# Editing a minibinder against an oxidoreductase molybdopterin binding protein

Target sequence: MSFLFPVRLGRRALACHEATGGLPYRAMMPARLPVGQRWVEKPIPYDIGPVPDIALPRFRLRLFGAVGHPGELSWDELLRLPQTTVQADFHCVTGWSVPDLVWEGIPTGAIVDLVRPHPGVTWVIAYGREGYTTNVPYPQFQDAHSLLAHRLNGAPLPPEHGAPLRLVVPSLYAWKSAKYLSALEFLTSFRRGHWEARGYHDVGDPWREERFRS

Starting binder sequence: MKLSKKQEKLLNQLEDVARLSAEDDPEKGEKLLKKLEKDSKKANKDEQMDVGQEFQKIMVKKTGHSLF

The two are predicted to dock like this:
């Protein structure tokens, strides 16, 4: 018995393969626009209420949980970490997508390298200064396109988009991209954040249309 | 925004799911969630988006948090 050519699987196709019992690679390739979405030119604005404010010299990002090196980073320390530029589409669970947003900030891989998470970490909880929480699966948190963004489309991140710092996880629905980022907690267990506790999907993959937990 | 009767039903289901799942009765919340997902498939993209926008307004008032 020989396999002349092993099936090449991407990270998402590999995860689907395990869940679906080995379906062919081609069936797992996503289209650019996820199911049930429509393109819009800009995020649909809402009156989202008061936004938190903080002077940058007082900004701190807390890093904790199941990590080897817990601690805090000041704004200046964050800016000294590696910086990257990520162009990605932005998908809201309510049905709109914005193409080609350009984010600048710290790749989540640089955070991982700094804090050295324990091997059993499976989830990261992102905390917003206004009290928001969301749980992000660790693989999507450390995806090569995930970052802690402080700039959007060539300008500083605006308040309505989470100034001064936002977690951006382009592979998941927008609620996973926590605004006003204040802390990251690395977990070897499972704990839901705000929307996940209220019936939204634990993962939130737009190409699987993972809007709700059922 | 003005919603149709169908959209008002979906909005009420969203609010009930959020309340039941988070606070009162997670099993009843899960059951209602399955019904919500079935009923939402009867609405087109624009109708669903309008419901989501209204739900977000309500939840920002109640919790301070949006879906983006």
């Amino acid at each position: 018995m020989s396999f002349l050519f092993p099936v090449r699987l991407g990270r998402r196709a590999l995860a689907c393969h395990e869940a679906t019992g080995g379906l062919p690679y081609r069936a797992m390739m996503p289209a650019r626009l996820p199911v049930g979405q429509r393109w819009v030119e800009k995020p649909i604005p809402y009156d989202i209420g008061p936004v938190p404010d903080i002077a940058l010299p007082r900004f701190r990002l807390r890093l904790f949980g199941a990590v080897g090196h817990p601690g805090e980073l000041s704004w200046d320390e964050l800016l000294r970490l590696p910086q990257t530029t990520v162009q990605a589409d932005f998908h809201c669970v309510t049905g709109w997508s914005v193409p080609d947003l350009v984010w600048e900030g710290i790749p989540t891989g640089a955070i991982v390298d700094l804090v050295r998470p324990h091997p059993g970490v499976t989830w990261v909880i992102a905390y917003g200064r206004e009290g928001y929480t969301t749980n992000v699966p660790y693989p999507q948190f450390q995806d090569a396109h995930s970052l802690l963004a402080h700039r959007l489309n060539g300008a500083p991140l605006p308040p309505e988009h989470g100034a001064p710092l936002r977690l951006v996880v382009p592979s998941l629905y927008a609620w996973k991209s926590a605004k006003y980022l204040s802390a990251l907690e690395f977990l070897t267990s499972f704990r839901r954040g705000h929307w996940e506790a209220r019936g939204y999907h634990d993962v939130g993959d737009p190409w699987r249309e993972e809007r709700f937990r059922s | 925004m003005k919603l149709s009767k169908k959209q008002e039903k979906l909005l009420n289901q969203l609010e009930d799911v959020a309340r039941l799942s988070a606070e009162d009765d997670p099993e009843k919340g899960e059951k209602l969630l399955k019904k919500l997902e079935k009923d939402s498939k009867k609405a087109n993209k624009d109708e669903q988006m309008d419901v989501g926008q209204e739900f977000q307004k309500i939840m920002v008032k109640k919790t301070g948090h949006s879906l983006f």

The target was an oxidoreductase molybdopterin binding protein from Candidatus Bipolaricaulota, or possibly one domain of it. Its site mixed aromatic residues, including Tyr46, Trp96, Trp195 and Phe212, with basic ones such as Arg38, Lys179, Arg198 and Arg213. The 68-residue binder met this surface with three helices and a short C-terminal tail. All structures and binding outcomes here were computed, not measured.

Each candidate carried edits to the binder and was compared with the working design, the best sequence up to that point.

## The end of the tail

The first candidate made the edit Phe68→His at the binder's last residue, whose ring had rested against target Pro43, Tyr46, Phe90, Cys92 and Trp96. It scored far below the working design. Histidine kept most of these neighbours and the backbone hydrogen bond to target Arg166, so the contacts hardly explained so large a drop. Burying a more polar ring without a new bonding partner may have been costly.

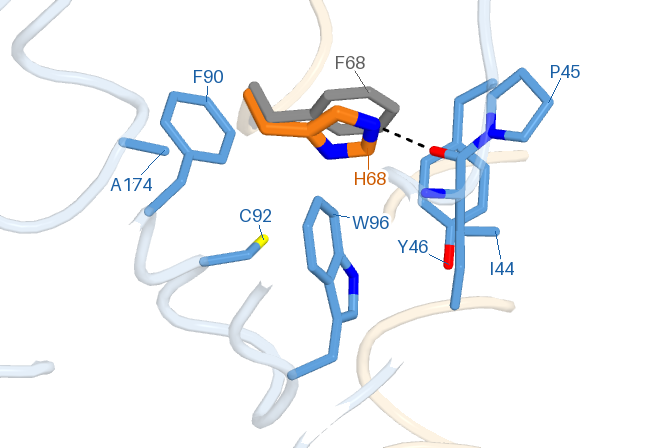
Phe68→His near target Tyr46, Phe90, Cys92 and Trp96, with the old side chain gray, the new one orange and target residues blue. Here and below, any dashes link polar atoms that lie close in one sampled model; the text goes by what most predictions agree on, which may be fewer bonds.

Phe68→Asp replaced the same ring, together with Glu37→Asp in helix 2, where glutamate had hydrogen-bonded to target Ser214. The modelled interaction got stronger, and both edits were carried forward. Asp68 gave up most of the aromatic packing but formed a salt bridge with target Lys179, while Asp37 only grazed target Phe212. The new charge pair plausibly repaid the lost packing, although neither edit was tested alone.

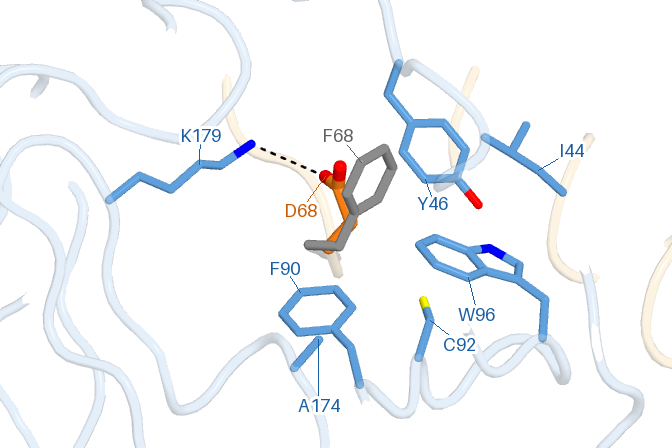
Phe68→Asp among target Tyr46, Phe90, Trp96 and Lys179.

## Helix 1 and the middle of helix 3

Ala18→Met and Gln53→Glu came as a pair. In helix 1, Ala18 had touched target Arg198; in helix 3, Gln53 had hydrogen-bonded to target Tyr46 and Thr94. The modelled interaction became much weaker. Met18 still met the arginine, whereas Glu53 bonded to target Tyr46 and Trp96, and binder Phe55 lost contact with target Trp195. Glutamate lacks glutamine's hydrogen-bond donor, which may have unsettled helix 3, but methionine's bulk could also have mattered.

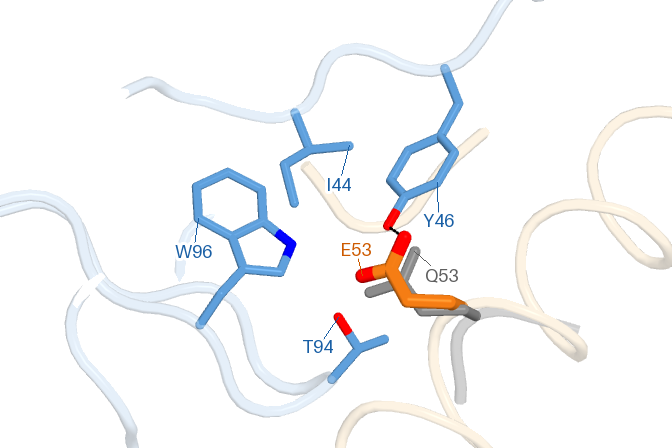
Gln53→Glu beside target Tyr46, Thr94 and Trp96.

Three edits in helix 3 followed: Gln48→Arg, Gln56→His and Val60→Met. Gln48 had brushed target Thr94, Gln56 had lain against target Tyr46, and Val60 against target Tyr46 and Ile48. This candidate scored about level with the working design and was not adopted. His56 hydrogen-bonded to target Tyr200 and Met60 reached target Trp195, while Arg48 found no lasting partner. The new contacts apparently brought no net benefit.

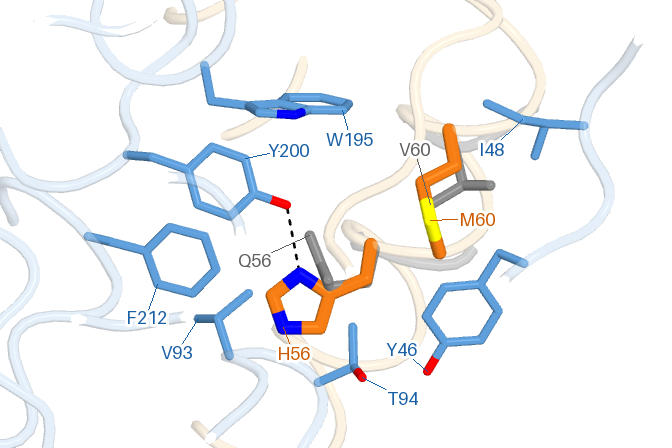
Gln56→His and Val60→Met near target Tyr46, Trp195 and Tyr200, with the old binder superimposed on the new pose.

## Helix 2 and the target's C-terminal loop

The single edit Leu33→Ala shortened a side chain that had pressed against target Gly199, Phe212 and Arg213. The candidate scored above the working design and replaced it. Alanine scarcely reached those residues, but binder Glu30 gained a salt bridge with target Arg192 and contact with target Arg213, and binder Lys41 met target Glu209. Removing bulk probably let helix 2 settle where its charged residues could engage.

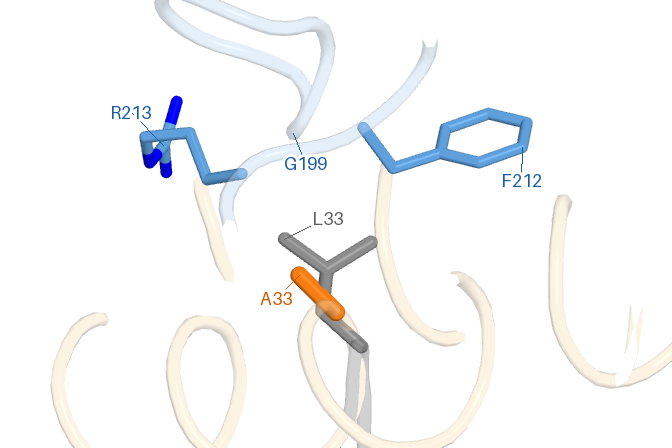
Leu33→Ala facing target Gly199, Phe212 and Arg213.

Next came Glu30→Asp with Asp37→Met. Glu30 had formed salt bridges with target Arg192 and Arg213, and Asp37 had by then come to lie against target Ser214. The modelled interaction weakened. Asp30 kept only the bridge to Arg213, and Met37 spread over target Glu209, Arg211 and Phe212, while binder Lys41 lost its contact. The shorter acid may have lacked reach, or the methionine may have crowded its neighbours.

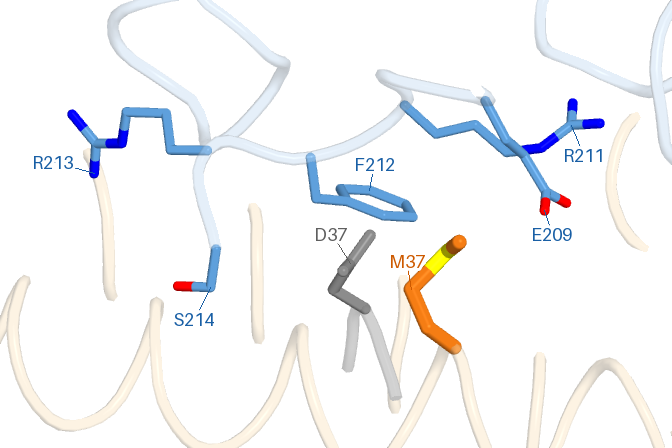
Asp37→Met alongside target Glu209, Arg211, Phe212 and Ser214.

Glu30→Tyr and Asp37→Val replaced the same two acids, and Asp46→Tyr replaced a helix 3 acid that had paired with target Arg38. Together they scored far below the working design. None of the new residues held a stable target contact, and binder Ala18 and Ala22 came away from target Arg198. Removing three negative charges opposite an arginine-rich surface was the likely cause, though the edits' shares could not be separated.

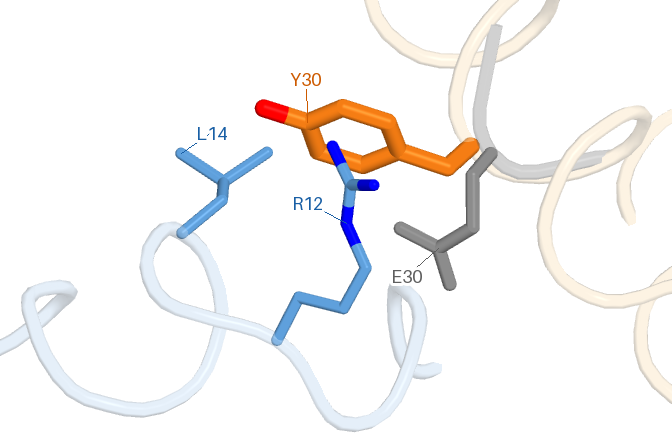
Glu30→Tyr with target Arg12 and Leu14, the old binder superimposed on the new pose.

## The first turns of helix 3 and the tail

Another candidate combined Asp24→Glu, Lys45→Ile and Gly52→Phe. Asp24, in helix 1, had no regular target partner. In helix 3, Lys45 had touched target Gly36 and hydrogen-bonded to the backbone of target Gln37, and Gly52 had only skimmed target Thr94. The modelled interaction grew stronger, so all three edits entered the working design. Ile45 lay against target Gly36 and Arg38, Phe52 reached target Thr94 and Phe212, and Glu24 remained unengaged. A ring filling the space beside glycine offered a reasonable explanation, but no candidate isolated it.

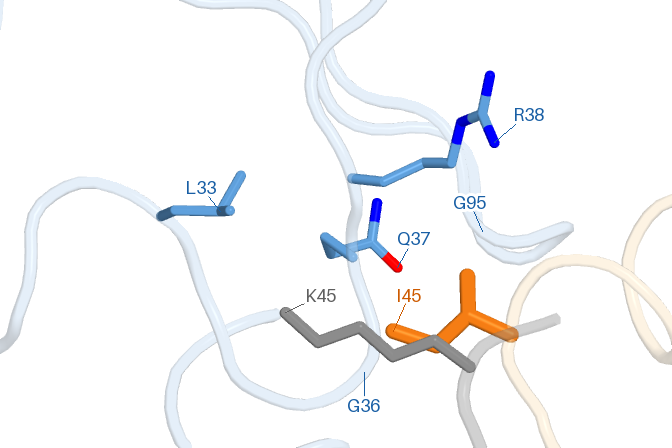
Lys45→Ile next to target Gly36, Gln37 and Arg38.

Lys34→Met was then paired with Met49→Ala. Lys34, in helix 2, had made glancing contact with target Arg213 and Ser214, whereas Met49, in helix 3, had nestled against target Arg38, Gly95 and Trp96. The pair scored below the working design. Met34 rested on target Ser214, but Ala49 hardly met the target at all. Losing methionine's long, nonpolar side chain probably outweighed any gain on helix 2.

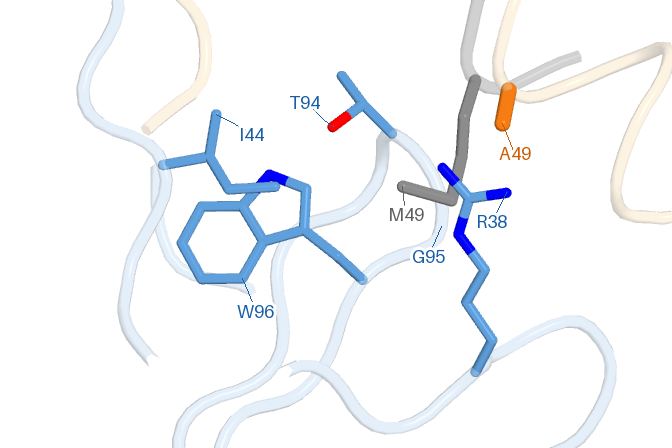
Met49→Ala opposite target Arg38, Gly95 and Trp96.

Met49→Arg changed that methionine alongside Gln56→Asp and Asp68→Phe. Gln56 had touched target Tyr46, and Asp68 had bonded to that tyrosine's backbone as well as to target Lys179. The result was a weaker modelled interaction. Asp56 kept its contact, but Arg49 and Phe68 touched the target only lightly, and binder Leu67 lost its backbone hydrogen bond with target Trp175. A positive charge near target Arg38 and a loosened tail could each have contributed.

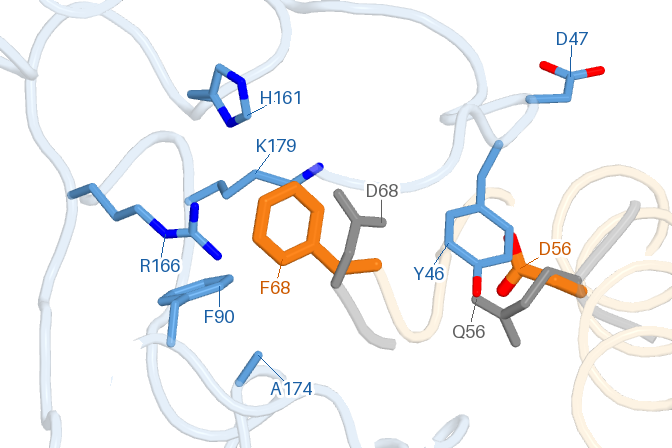
Asp68→Phe and Gln56→Asp with target Tyr46, Asp47, Arg166 and Lys179.

## Around target Arg198 and Arg38

Ala18→Asp, Ser21→Ile and Ala22→Lys altered three helix 1 residues that had all lain against target Arg198. Ala22 had also shared a backbone hydrogen bond with target Ala197. This candidate scored below the working design. Asp18 formed a salt bridge with the arginine, but Lys22 put a positive charge beside it and lacked the backbone bond. Repulsion or added bulk may have more than cancelled the new pairing.

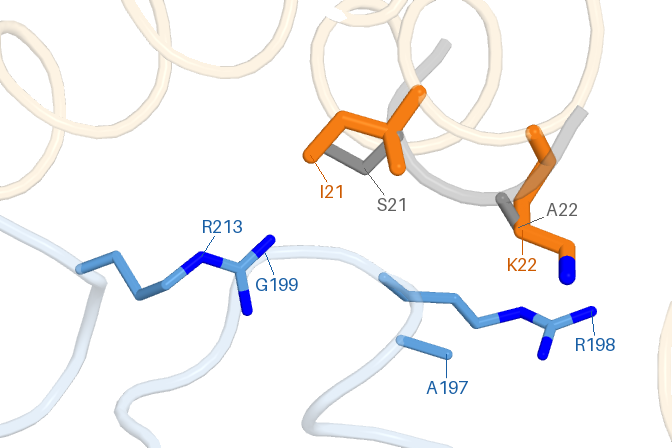
Ser21→Ile and Ala22→Lys beside target Ala197 and Arg198.

Asp46→Thr, made alone, replaced the binder's salt-bridge partner for target Arg38. The modelled interaction got weaker. Threonine touched target Gln37 and Arg38 but offered no charge, and binder Met49 slipped off target Gly95. This suggested that the position needed an acid, and that contact alone was not enough.

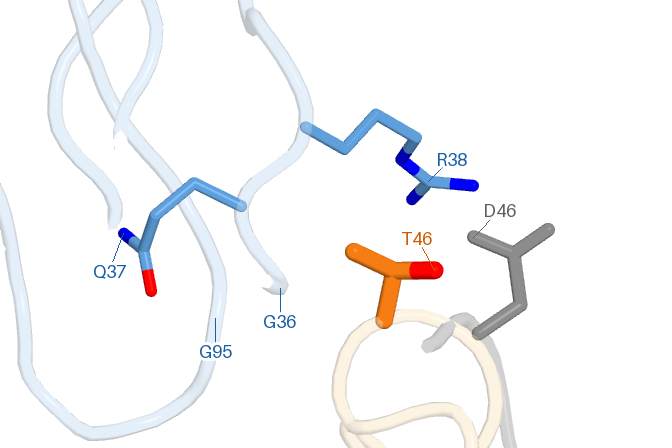
Asp46→Thr near target Gln37, Arg38 and Gly95.

## Helix 3, the tail and the target's tryptophans

Met49→Gln and Asp68→Phe revisited the methionine beside target Trp96 and the acid paired with target Lys179. The combination scored below the working design. Gln49 hydrogen-bonded to target Tyr46 and the backbone of target Thr94, while Phe68 lay on that tyrosine and bonded to the lysine only through its own backbone. Binder Asp46 also lost its salt bridge. The new hydrogen bonds seemed a poor exchange for nonpolar packing and charge pairs.

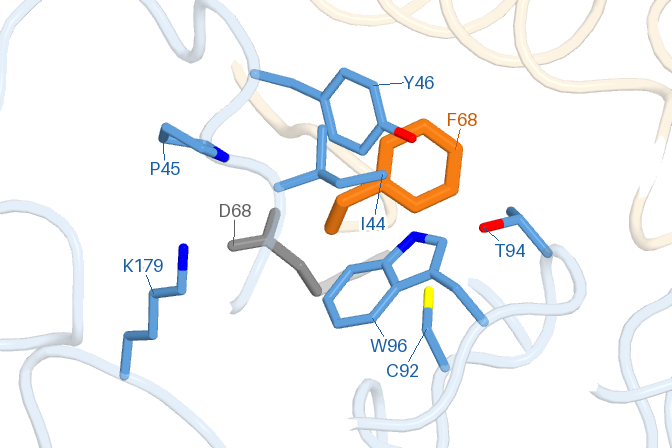
Asp68→Phe among target Tyr46, Cys92, Trp96 and Lys179.

Phe55→Arg and Leu67→Arg replaced two residues that had rested on target Trp195. Leu67, in the tail, had also touched target Val93, Thr94, Trp175 and Tyr200. The candidate scored far below the working design. It could not be placed reliably on the target, so its contacts were unknown. Burying two charges against largely nonpolar surroundings was probably unfavorable.

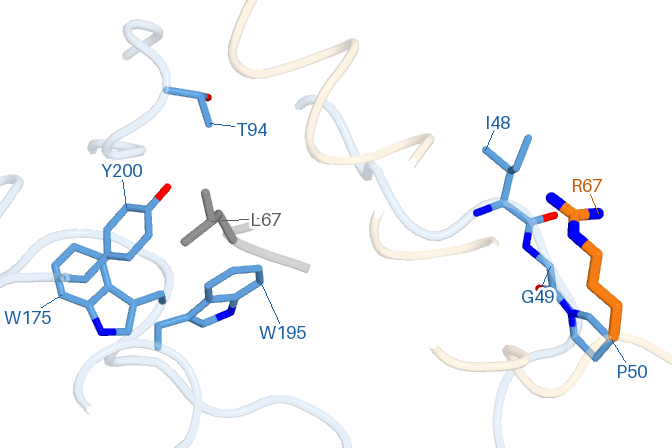
Leu67→Arg near target Trp175, Trp195 and Tyr200, with the variant superimposed on the earlier design's pose.

Leu67→Glu changed only the leucine in that nonpolar cluster. The modelled interaction became far weaker. Glu67 made no lasting target contact, the backbone hydrogen bond with target Trp175 disappeared, and even the distant binder Ala22 lost its partners. The pocket appeared to require a hydrophobic occupant, consistent with the arginine result.

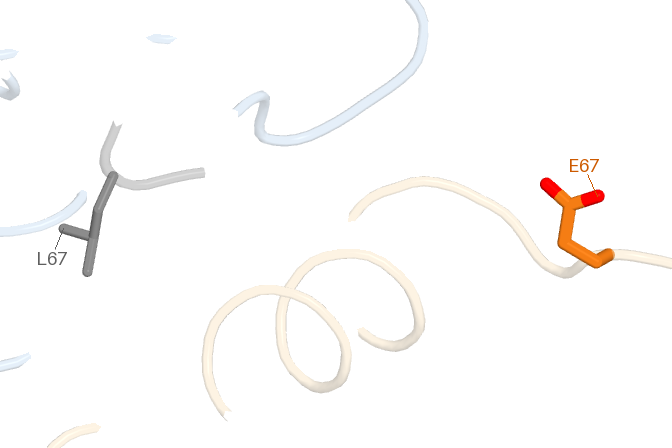
Leu67→Glu with the old binder superimposed on the new pose and no target residue near enough to draw.

## The interface as a whole

The best design carried Asp24→Glu, Leu33→Ala, Glu37→Asp, Lys45→Ile, Gly52→Phe and Phe68→Asp. It scored far above the starting binder, and its interface was predicted with confidence.

Final binder sequence: MKLSKKQEKLLNQLEDVARLSAEEDPEKGEKLAKKLDKDSKKANIDEQMDVFQEFQKIMVKKTGHSLD

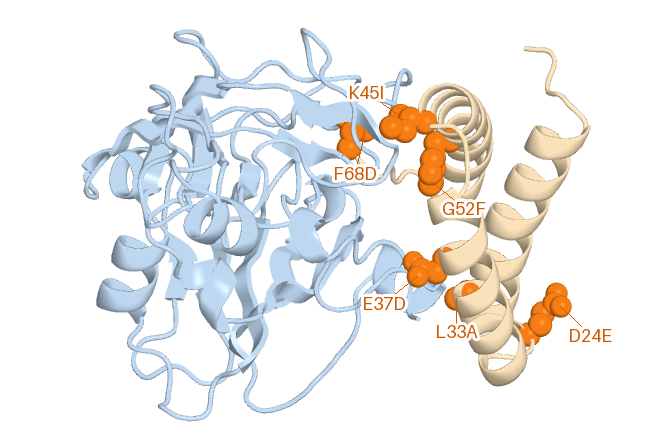
The whole final complex, with the target pale blue, the binder pale orange and side chains that differ from the start shown as orange spheres.

The predictions favored a binder with nonpolar contacts supported by acidic ones. Binder Leu67 fitted among target Trp175, Trp195 and Tyr200, binder Met49 reached target Trp96, and binder Phe55 and Met59 covered target Trp195. The binder's Ile45 and Phe52 added packing, though they were favored only as part of a group. Acids suited binder positions 30, 46 and 68, opposite target Arg213, Arg38 and Lys179 respectively, with the clearest evidence at position 46.

The predictions also favored a small side chain at binder position 33 and, less certainly, small residues where helix 1 passed target Arg198. They argued against a charge at binder position 67, histidine at 68, short or polar replacements for Met49, and removal of the acids facing the target's basic residues.